# Design review: a three-helix minibinder against an XRE family transcriptional regulator

## The starting design and how it sits

The target was an XRE family transcriptional regulator from Idiomarinaceae, possibly a single domain of the full protein. Regulators of this family typically bind DNA through a helix-turn-helix fold.

Target sequence: MSSSKVSECLQVLGALIKRTRAKRMDQEEFALRVGCSSKTVSRMELGQPVNSETLLQALELLGLIDDFIITAEQQLKLAATNPSRHRAGADPDKDFPNDF

The binder was a 72-residue minibinder made of three helices.

Starting design: PSPGEKAVAGLLLILQIMNIRELVKERAPAAEINAAVDKALRTVDEHVREGHIDEAEAEQWRRQIEQLRRPQ

Modelled complex:
């Protein structure tokens, strides 16, 4: 089961939502824009489970979906420039010998 | 590990990097930023031990995470 990593994801997402939201608006205003209660905002910011549509709407409103894409793309660019990167973790001659 | 477990493992690292980048942007204390960097590096080590990423992938993550470290 990967439930502990999922919980860690929710905790990091909650922290990101809280800090990003706090720069722009209070919890009550944020709840109105997302379409949920202020109590739901508090639960989400603590990393507690909420309705997935509510979570995604919060992330989109704060621009965190875009930040995720940018961060993931930066990881891909670093991988492309790493000269030691080969076919990661594979030995092509042993697992997939081309000459046979 | 299942493809879903590997995806969640990658997601966690991306979110930790986003969190560190926000701390840097907000000019959080270097100690706080570096604690988050160290936590992300420990997560990379866990992912290797759990078989979610190999050492080549781990080095790519470590390189990206280490760039965020701040001098104290």
């Amino acid at each position: 089961m990967s439930s502990s990593k999922v919980s860690e994801c929710l905790q990091v997402l909650g922290a990101l939502i809280k800090r990003t939201r706090a720069k722009r608006m209070d919890q009550e205003e944020f709840a109105l824009r997302v379409g949920c209660s202020s109590k739901t905002v508090s639960r989400m910011e603590l990393g507690q489970p909420v309705n997935s549509e509510t979570l995604l709407q919060a992330l989109e409103l704060l621009g965190l979906i875009d930040d995720f894409i940018i961060t993931a793309e930066q990881q891909l660019k670093l991988a492309a420039t790493n000269p030691s990167r080969h076919r990661a973790g594979a030995d092509p001659d042993k697992d997939f010998p081309n000459d046979f | 590990p299942s493809p879903g477990e590997k995806a969640v493992a990658g997601l966690l690292l991306i979110l930790q990097i986003m969190n560190i980048r926000e701390l840097v942007k907000e000019r959080a204390p270097a100690a706080e930023i570096n604690a988050a960097v160290d936590k992300a590096l420990r997560t990379v080590d866990e992912h290797v031990r759990e078989g979610h990423i190999d050492e080549a992938e781990a080095e790519q993550w470590r390189r990206q995470i280490e760039q965020l470290r701040r001098p104290q």

Everything below is computed, not measured: a structure prediction model supplied the poses, and its confidence in the interface was the basis for judging how each edit affected binding.

In the starting pose, the binder lay against helical surfaces of the target. Helix 1 did most of the work. Its V8, L11, L12, I14, L15 and M18 formed a nonpolar stripe against the target's V6, C9, V12, L13, L16 and F68, with the aliphatic part of the target's K5 at one end. Further along, binder N19 hydrogen-bonded to the target's R19, and binder E26 formed salt bridges with the target's R19 and K23. Binder E22 sat near the target's D67, a pairing of like charges. Helix 2 offered E50 to the target's K5, with H47 packed nearby. Helix 3 placed W61 and Q64 against the target's Q75, and Q64 also reached L78.

Each candidate below was compared with the baseline, the best design at that point.

## I14F with D54Y

This candidate combined I14F, in the middle of helix 1, with D54Y, in a loop. The predicted binding outcome for the pair, with the starting design as the baseline, was a loss. I14 had packed against the target's F68, T71 and A72. F14 kept all three and added Q75, but binder L11 lost its contact with F68. Position 54 had no steady target contact before or after. One inference is that the bulkier F14 disturbed its neighbor's packing, though the two edits were not separated. The baseline stayed as it was.

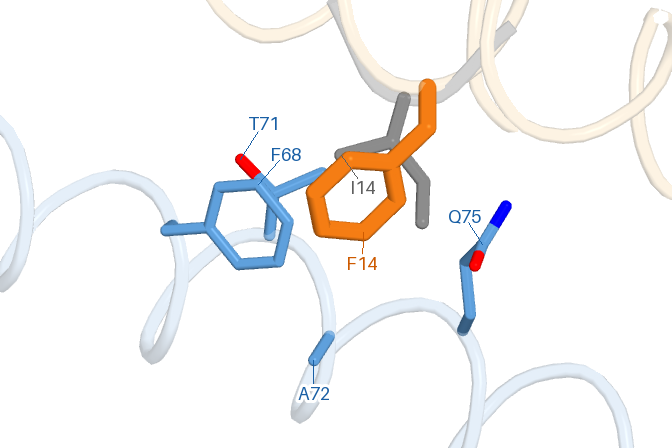
I14F in close-up, with the old side chain gray, the new one orange, and target residues F68, T71, A72 and Q75 blue. Throughout, dashed lines are the polar contacts of just the one model drawn; only those that persist from model to model count as bonds in the text.

## Q64G

This edit stripped the side chain from position 64 on helix 3. Swapping in Q64G was predicted to leave an equally good binder of the target. Q64 had packed on the target's Q75 and L78, and G64 made only slight contact with either. Binder E26 also lost its salt bridge with the target's R19. In partial exchange, the backbone of binder Q60 gained a hydrogen bond to Q75. The inference is that Q64's side chain contributed little in this pose. Without a gain, the edit was not carried forward.

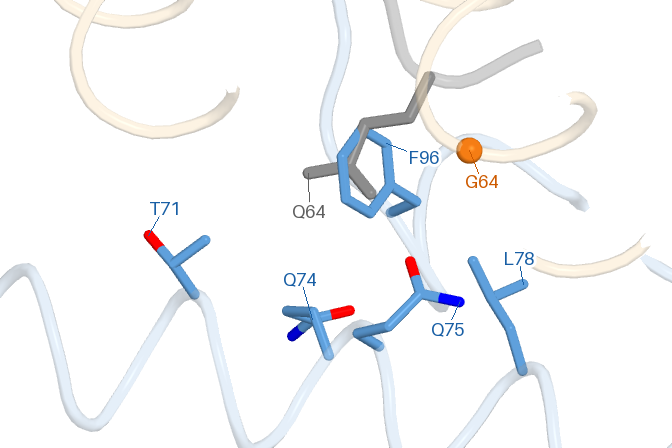
Q64G in close-up, with target residues T71, Q74, Q75, L78 and F96.

## E22Q

This edit replaced a charged side chain on helix 1 with a neutral one of similar size. For the E22Q variant, the predicted binding affinity improved. E22 had packed on the target's L16 while sitting close to the acidic D67. Q22 kept the L16 contact and formed hydrogen bonds to the target's R19 and T20. The cost was binder E26's salt bridge with R19. A likely reason for the gain is relief of the repulsion between E22 and D67. E22Q became part of the baseline.

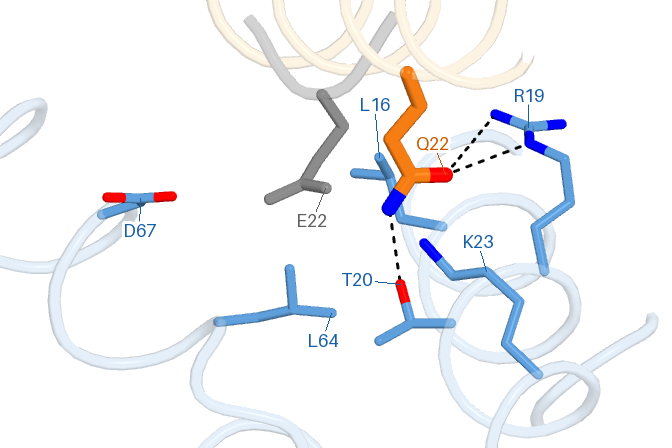
E22Q in close-up, with target residues L16, R19, T20, K23, L64 and D67.

## L11R

This edit put a long, positively charged side chain in the nonpolar stripe of helix 1. The predicted binding outcome for L11R, against the E22Q baseline, was a large loss. L11 had packed on the target's C9 and F68. The model could not place the R11 variant reliably, so no new contacts can be read from it. The inference is that a charge is poorly suited to a spot lined by C9 and F68. The baseline was unchanged.

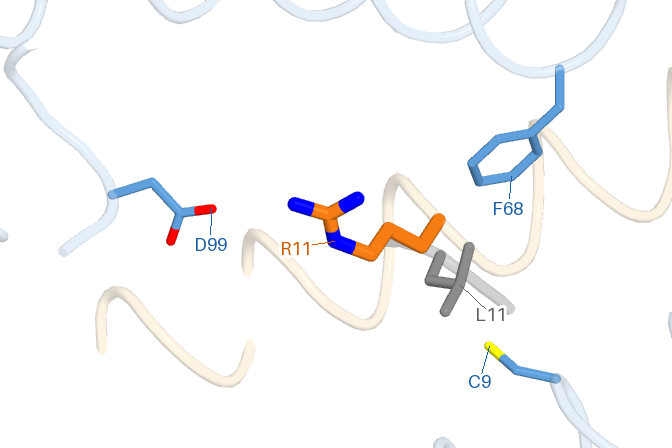
L11R in close-up, with target residues C9, F68 and D99.

## M18W, N19L and Q60Y

Two of these edits were neighbors on helix 1, and the third was on helix 3. Swapping in all three was predicted to leave a weaker binder of the target. M18 had packed on the target's L16 and D67; W18 kept both and added L64 and F68. L19 gave up N19's hydrogen bond to the target's R19 and packed on V12 and L16 instead. Y60 hydrogen-bonded to Q75 and packed on L78, where Q60 had no steady contact. Binder K25 and E26 also gained salt bridges, with the target's D67 and R19. With so many contacts gained, the contact list does not explain the loss, and no single edit can be blamed. The baseline stood.

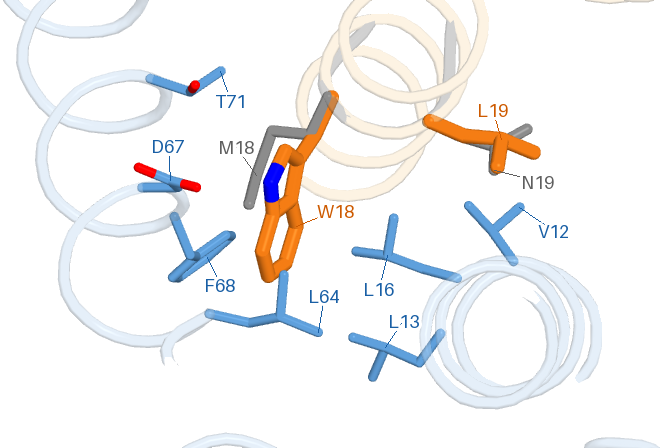
M18W and N19L in close-up, with target residues V12, L13, L16, L64, D67, F68 and T71.

## N19K with E50K

This candidate placed a lysine on helix 1 and another on helix 2. For the N19K and E50K variant, the predicted binding affinity declined sharply. K19 lost the hydrogen bond to the target's R19 and only grazed V12 and L16. K50 lost E50's salt bridge with the target's K5 and had no steady contact. Binder E26 regained its salt bridge with R19, but Q22 shifted from L16 to R19, and H52 let go of K5. Both edits brought positive charge toward positively charged target residues, a plausible reason for the decline. Neither was tested alone, and neither was kept.

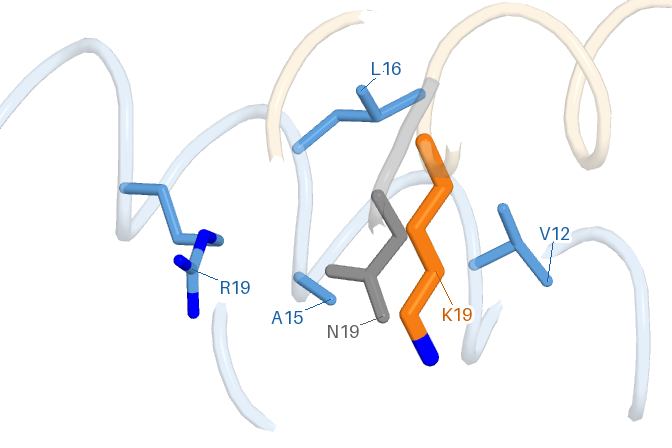
N19K in close-up, with target residues V12, A15, L16 and R19.

## L11S with L15F

Both edits fell within the nonpolar stripe of helix 1. The predicted binding outcome for the pair, with the baseline as the comparison, was a large loss. S11 made only slight contact with the target's C9 and lost F68. F15 held on to C9, V12 and L13 and picked up F68. Binder R21 and E26 gained salt bridges with the target's D67 and R19. The small, polar S11 probably left nonpolar surface poorly covered, but L15F may have contributed to the loss. The baseline stayed.

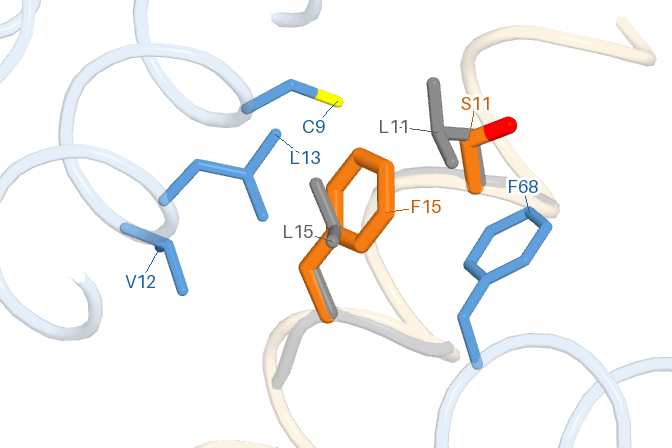
L15F and L11S in close-up, with target residues C9, V12, L13 and F68.

## V8A with Q22F

These edits shortened one helix 1 side chain and made another aromatic. Swapping in the pair was predicted to leave a much weaker binder of the target. V8 had packed on the target's K5 and V6, while A8 only brushed K5 and C9. F22 packed on R19 and T20 but lost both of Q22's hydrogen bonds and its L16 contact. The inference is that lost nonpolar bulk at 8 and lost polarity at 22 both hurt, in unknown proportion. Neither edit was carried forward.

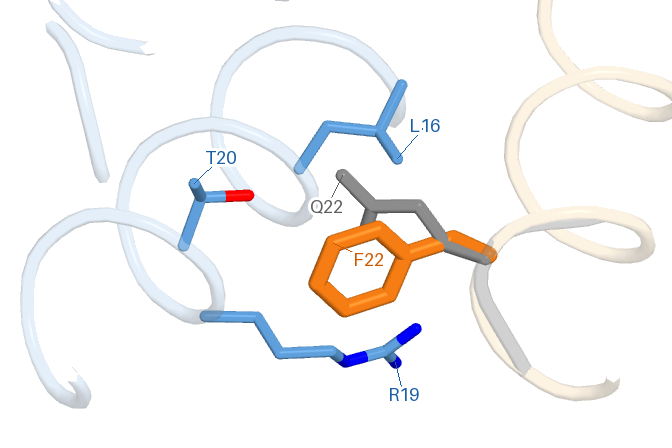
Q22F in close-up, with target residues L16, R19 and T20.

## M18L, N19D and L23A

All three edits sat on helix 1, facing the target. For this variant, the predicted binding affinity declined sharply. In the baseline, M18 packed on the target's L16 and D67, N19 hydrogen-bonded to R19, and L23 packed on R19. The model gave no dependable placement for the new side chains, so their contacts are unknown. Losing bulk at 23 may have mattered, but the edits cannot be untangled. The baseline remained.

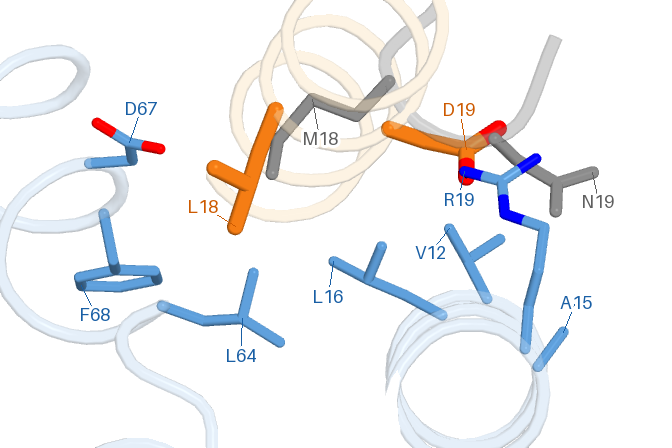
M18L and N19D in close-up, with target residues V12, A15, L16, R19, L64, D67 and F68.

## A7K, I14S and D54I

This candidate changed two helix 1 positions and one loop position. Its predicted binding outcome, relative to the baseline, was a large loss. Only I14 had a steady target contact beforehand, packing on T71. Again the pose was too uncertain to show what the new side chains did. Replacing a nonpolar isoleucine with a small, polar serine is a plausible cause, but the other edits cannot be excluded. None was kept.

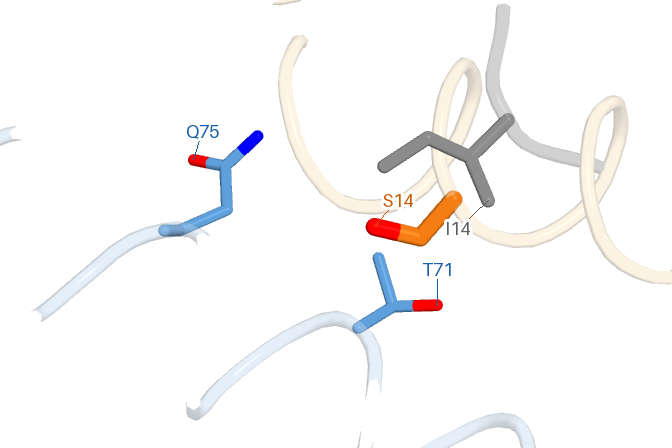
I14S in close-up, with target residues T71 and Q75.

## M18R

This edit tested a positive charge beside the target's acidic D67. Swapping in M18R was predicted to leave a much weaker binder of the target. R18 kept the L16 contact and formed a salt bridge with D67, yet the whole pose shifted. Q22 moved from L16 to R19, and binder L23 lost its packing on R19. The inference is that one salt bridge did not repay the loss of a nonpolar side chain here. The baseline held.

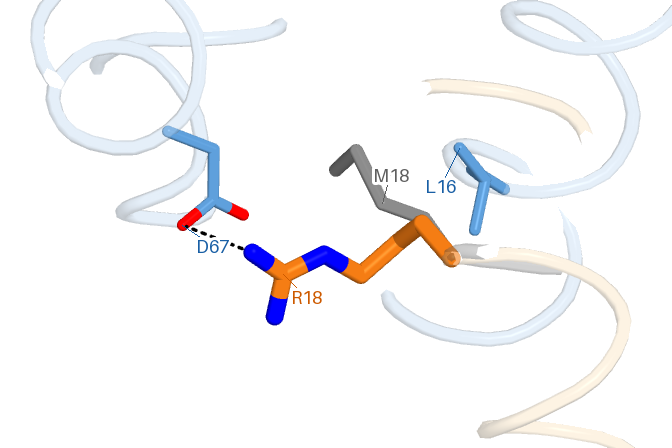
M18R in close-up, with target residues L16 and D67.

## Q16I

This edit made a polar helix 1 position nonpolar. For the Q16I variant, the predicted binding affinity declined sharply. Both Q16 and I16 touched the target's V12 only lightly, and no other contact change stood out. The contacts do not explain the result. Q16 stayed in the baseline.

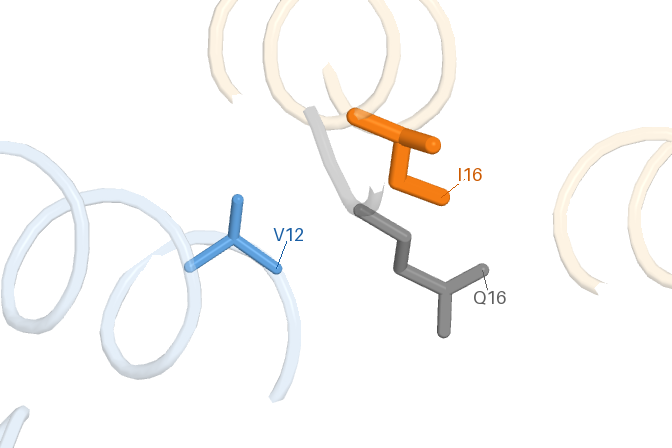
Q16I in close-up, with target residue V12.

## Q22W

This edit placed a large aromatic side chain at position 22, with nothing else changed. The predicted binding outcome for Q22W, against the baseline, was a large loss. W22 packed on the target's R19 and K23 but gave up L16 and the hydrogen bonds to R19 and T20. Binder L23 also lost its contact with R19. A reasonable inference is that tryptophan's bulk could not stand in for glutamine's polar contacts. Q22 was retained.

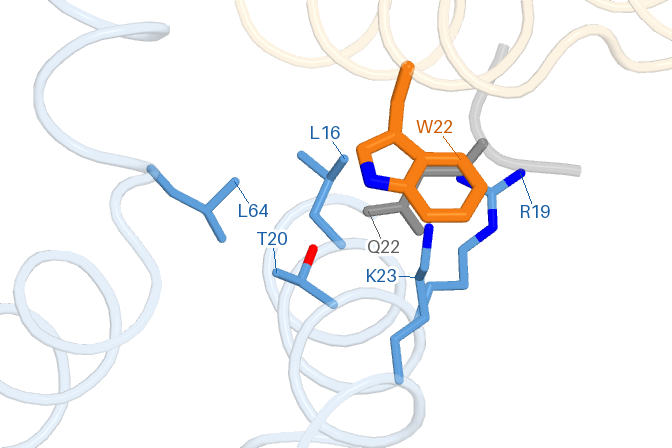
Q22W in close-up, with target residues L16, R19, T20, K23 and L64.

## H47D with Q60E

This candidate added an acid on helix 2 and another on helix 3. Swapping in the pair was predicted to leave a stronger binder of the target. H47 had packed on the target's K5; D47 formed a salt bridge with it. E60 made only slight contact with L78 and T81, where Q60 had no steady contact. Binder H52 lost its packing on K5. The new opposite-charge pairing at K5 is the likelier source of the gain, though the edits came together. Both entered the baseline.

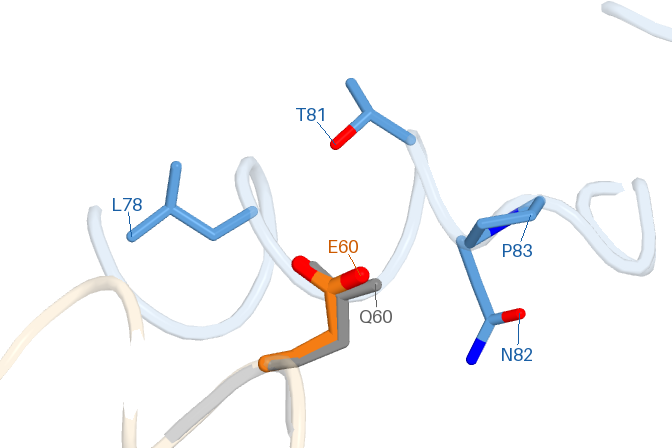
Q60E in close-up, with target residues L78, T81, N82 and P83.

## L23F, W61L and Q64I

One edit was on helix 1 and two were on helix 3. For this variant, the predicted binding affinity declined sharply. F23 still packed on the target's R19, and binder E26 regained a salt bridge there. On helix 3, however, L61 and I64 each made only slight contact with Q75, whereas W61 had packed on Q75 and Q64 on L78. The weakened helix 3 contacts may account for the decline, but the trio was not separated. The baseline was unchanged.

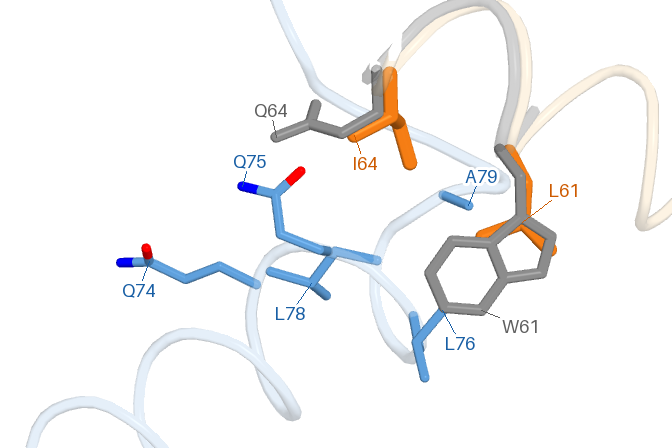
Q64I and W61L in close-up, with target residues Q74, Q75, L76, L78 and A79.

## G10T, N19Y and E60H

Two of these edits were on helix 1 and one was on helix 3. The predicted binding outcome for the trio, measured against the baseline, was a gain. T10 only skimmed the target's L76. Y19 packed on A15, L16 and R19, broadening N19's contact, which had been with L16 and R19. H60 formed hydrogen bonds to both the backbone and the side chain of Q75 and packed on L78 and A79. Binder E26 regained its salt bridge with R19, while Q22 lost its L16 contact and its hydrogen bond to T20. The inference is that Y19 and H60, which can both pack and interact with polar groups, suited these mixed surfaces. Their separate shares are unknown. All three edits joined the baseline.

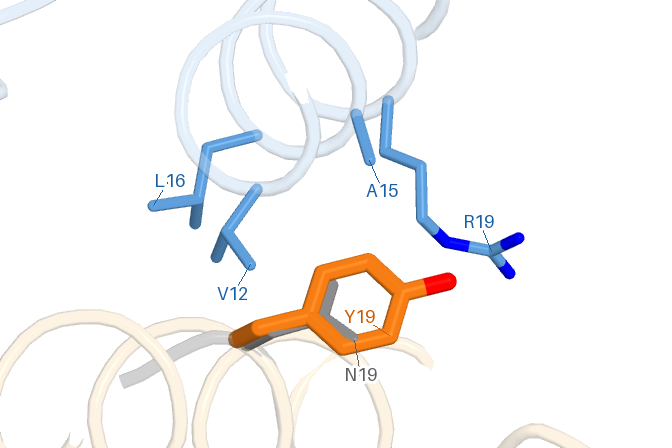
N19Y in close-up, with target residues V12, A15, L16 and R19.

## V8Y

This edit enlarged the side chain near the start of helix 1. Swapping in V8Y was predicted to leave a weaker binder of the target. Y8 still packed on the target's K5 and V6, but the surroundings suffered. Binder A9 lost its packing on K5, E46 lost its salt bridge with K5, and H60 lost a hydrogen bond to Q75. Tyrosine's extra bulk may have disturbed the fit around K5. V8 was kept.

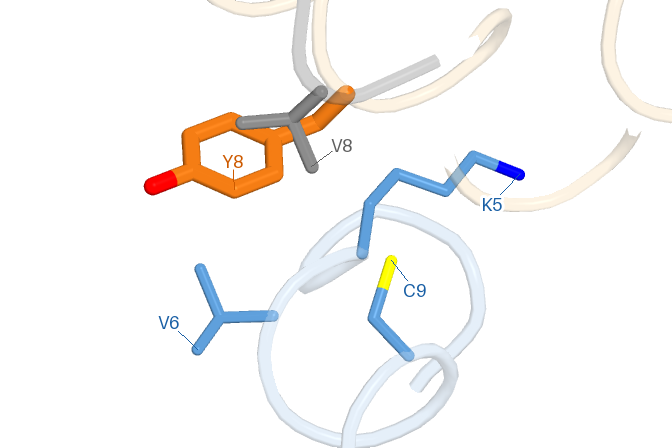
V8Y in close-up, with target residues K5, V6 and C9.

## M18I

This edit exchanged one nonpolar side chain for a shorter, branched one. For the M18I variant, the predicted binding affinity declined. In the current baseline, M18 packed on the target's L16, D67, F68 and T71. I18 kept all but D67. The likely reason is isoleucine's shorter reach. M18 stayed.

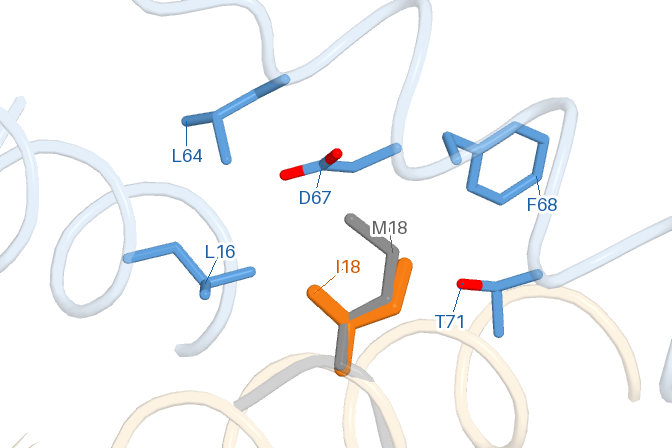
M18I in close-up, with target residues L16, L64, D67, F68 and T71.

## W61E

This edit replaced an aromatic side chain on helix 3 with an acid. The predicted binding outcome for W61E, with the baseline as the comparison, was a loss. W61 had packed on the target's Q75, which E61 only grazed. H60 lost a hydrogen bond to Q75, and Q64 lost its packing there, while binder I17 gained contact with T71. The inference is that glutamate could not replace the broad aromatic surface of tryptophan. The baseline kept W61.

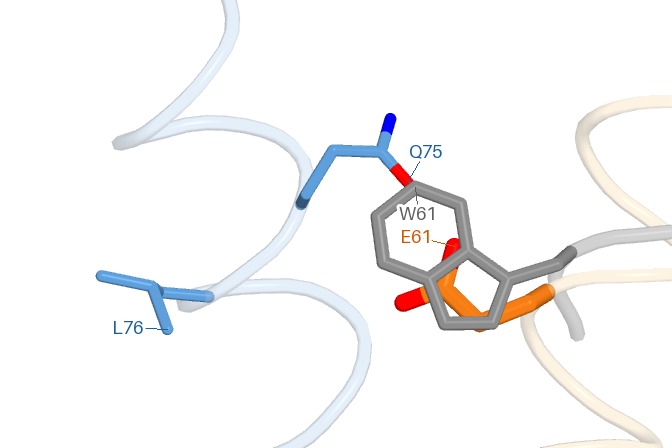
W61E in close-up, with target residues Q75 and L76.

## The final design

The best design was the one carrying E22Q, H47D, G10T, N19Y and Q60H, the last reached by way of E60. It was predicted to bind far better than the starting design, and its interface was modelled with confidence.

Final design: PSPGEKAVATLLLILQIMYIRQLVKERAPAAEINAAVDKALRTVDEDVREGHIDEAEAEHWRRQIEQLRRPQ

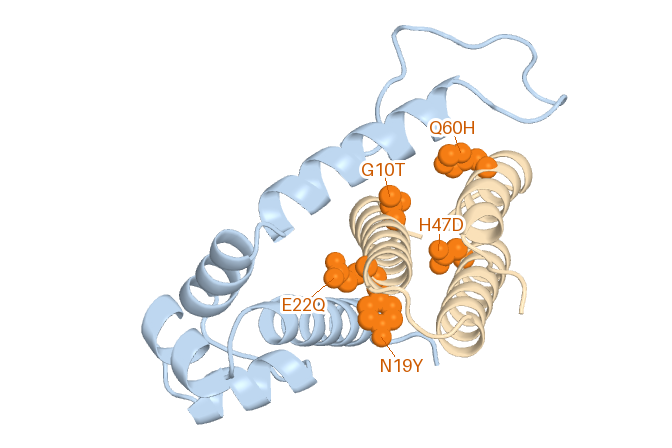
The whole final complex, with the target pale blue, the binder pale orange, and the side chains that differ from the start shown as orange spheres.

## What this target wants from a binder

The predictions favor a nonpolar helix 1 laid along the target's V6, C9, V12, L13, L16 and F68. V8, L11, L12, I14, L15 and M18 carry that stripe. L11R alone was a large predicted loss, and no substitution tried at 8, 11, 14, 15 or 18 appeared in an improved design. At 18, even a salt bridge with D67 did not rescue arginine, and isoleucine also fell short.

Around the target's R19, the predictions favor tyrosine at 19 and an acid at 26, with the doubt that N19Y arrived alongside other edits. At 22, neutral glutamine beat glutamate, while tryptophan was much worse. Q22's original contacts had largely gone by the final pose, so its benefit there is less clear.

The target's K5 calls for acids. E46, D47 and E50 surround it in the final model, and a lysine at 50 belonged to a candidate that fell sharply. On helix 3, the predictions favor W61 packed on Q75 and H60 hydrogen-bonded to it. Position 64 looked more tolerant, since glycine there held even in the starting design.

The main things to avoid are charge within the nonpolar stripe, positive charge near K5 or R19, and extra bulk at 8 or 22. Q16 is best left alone, even though its contacts do not show why.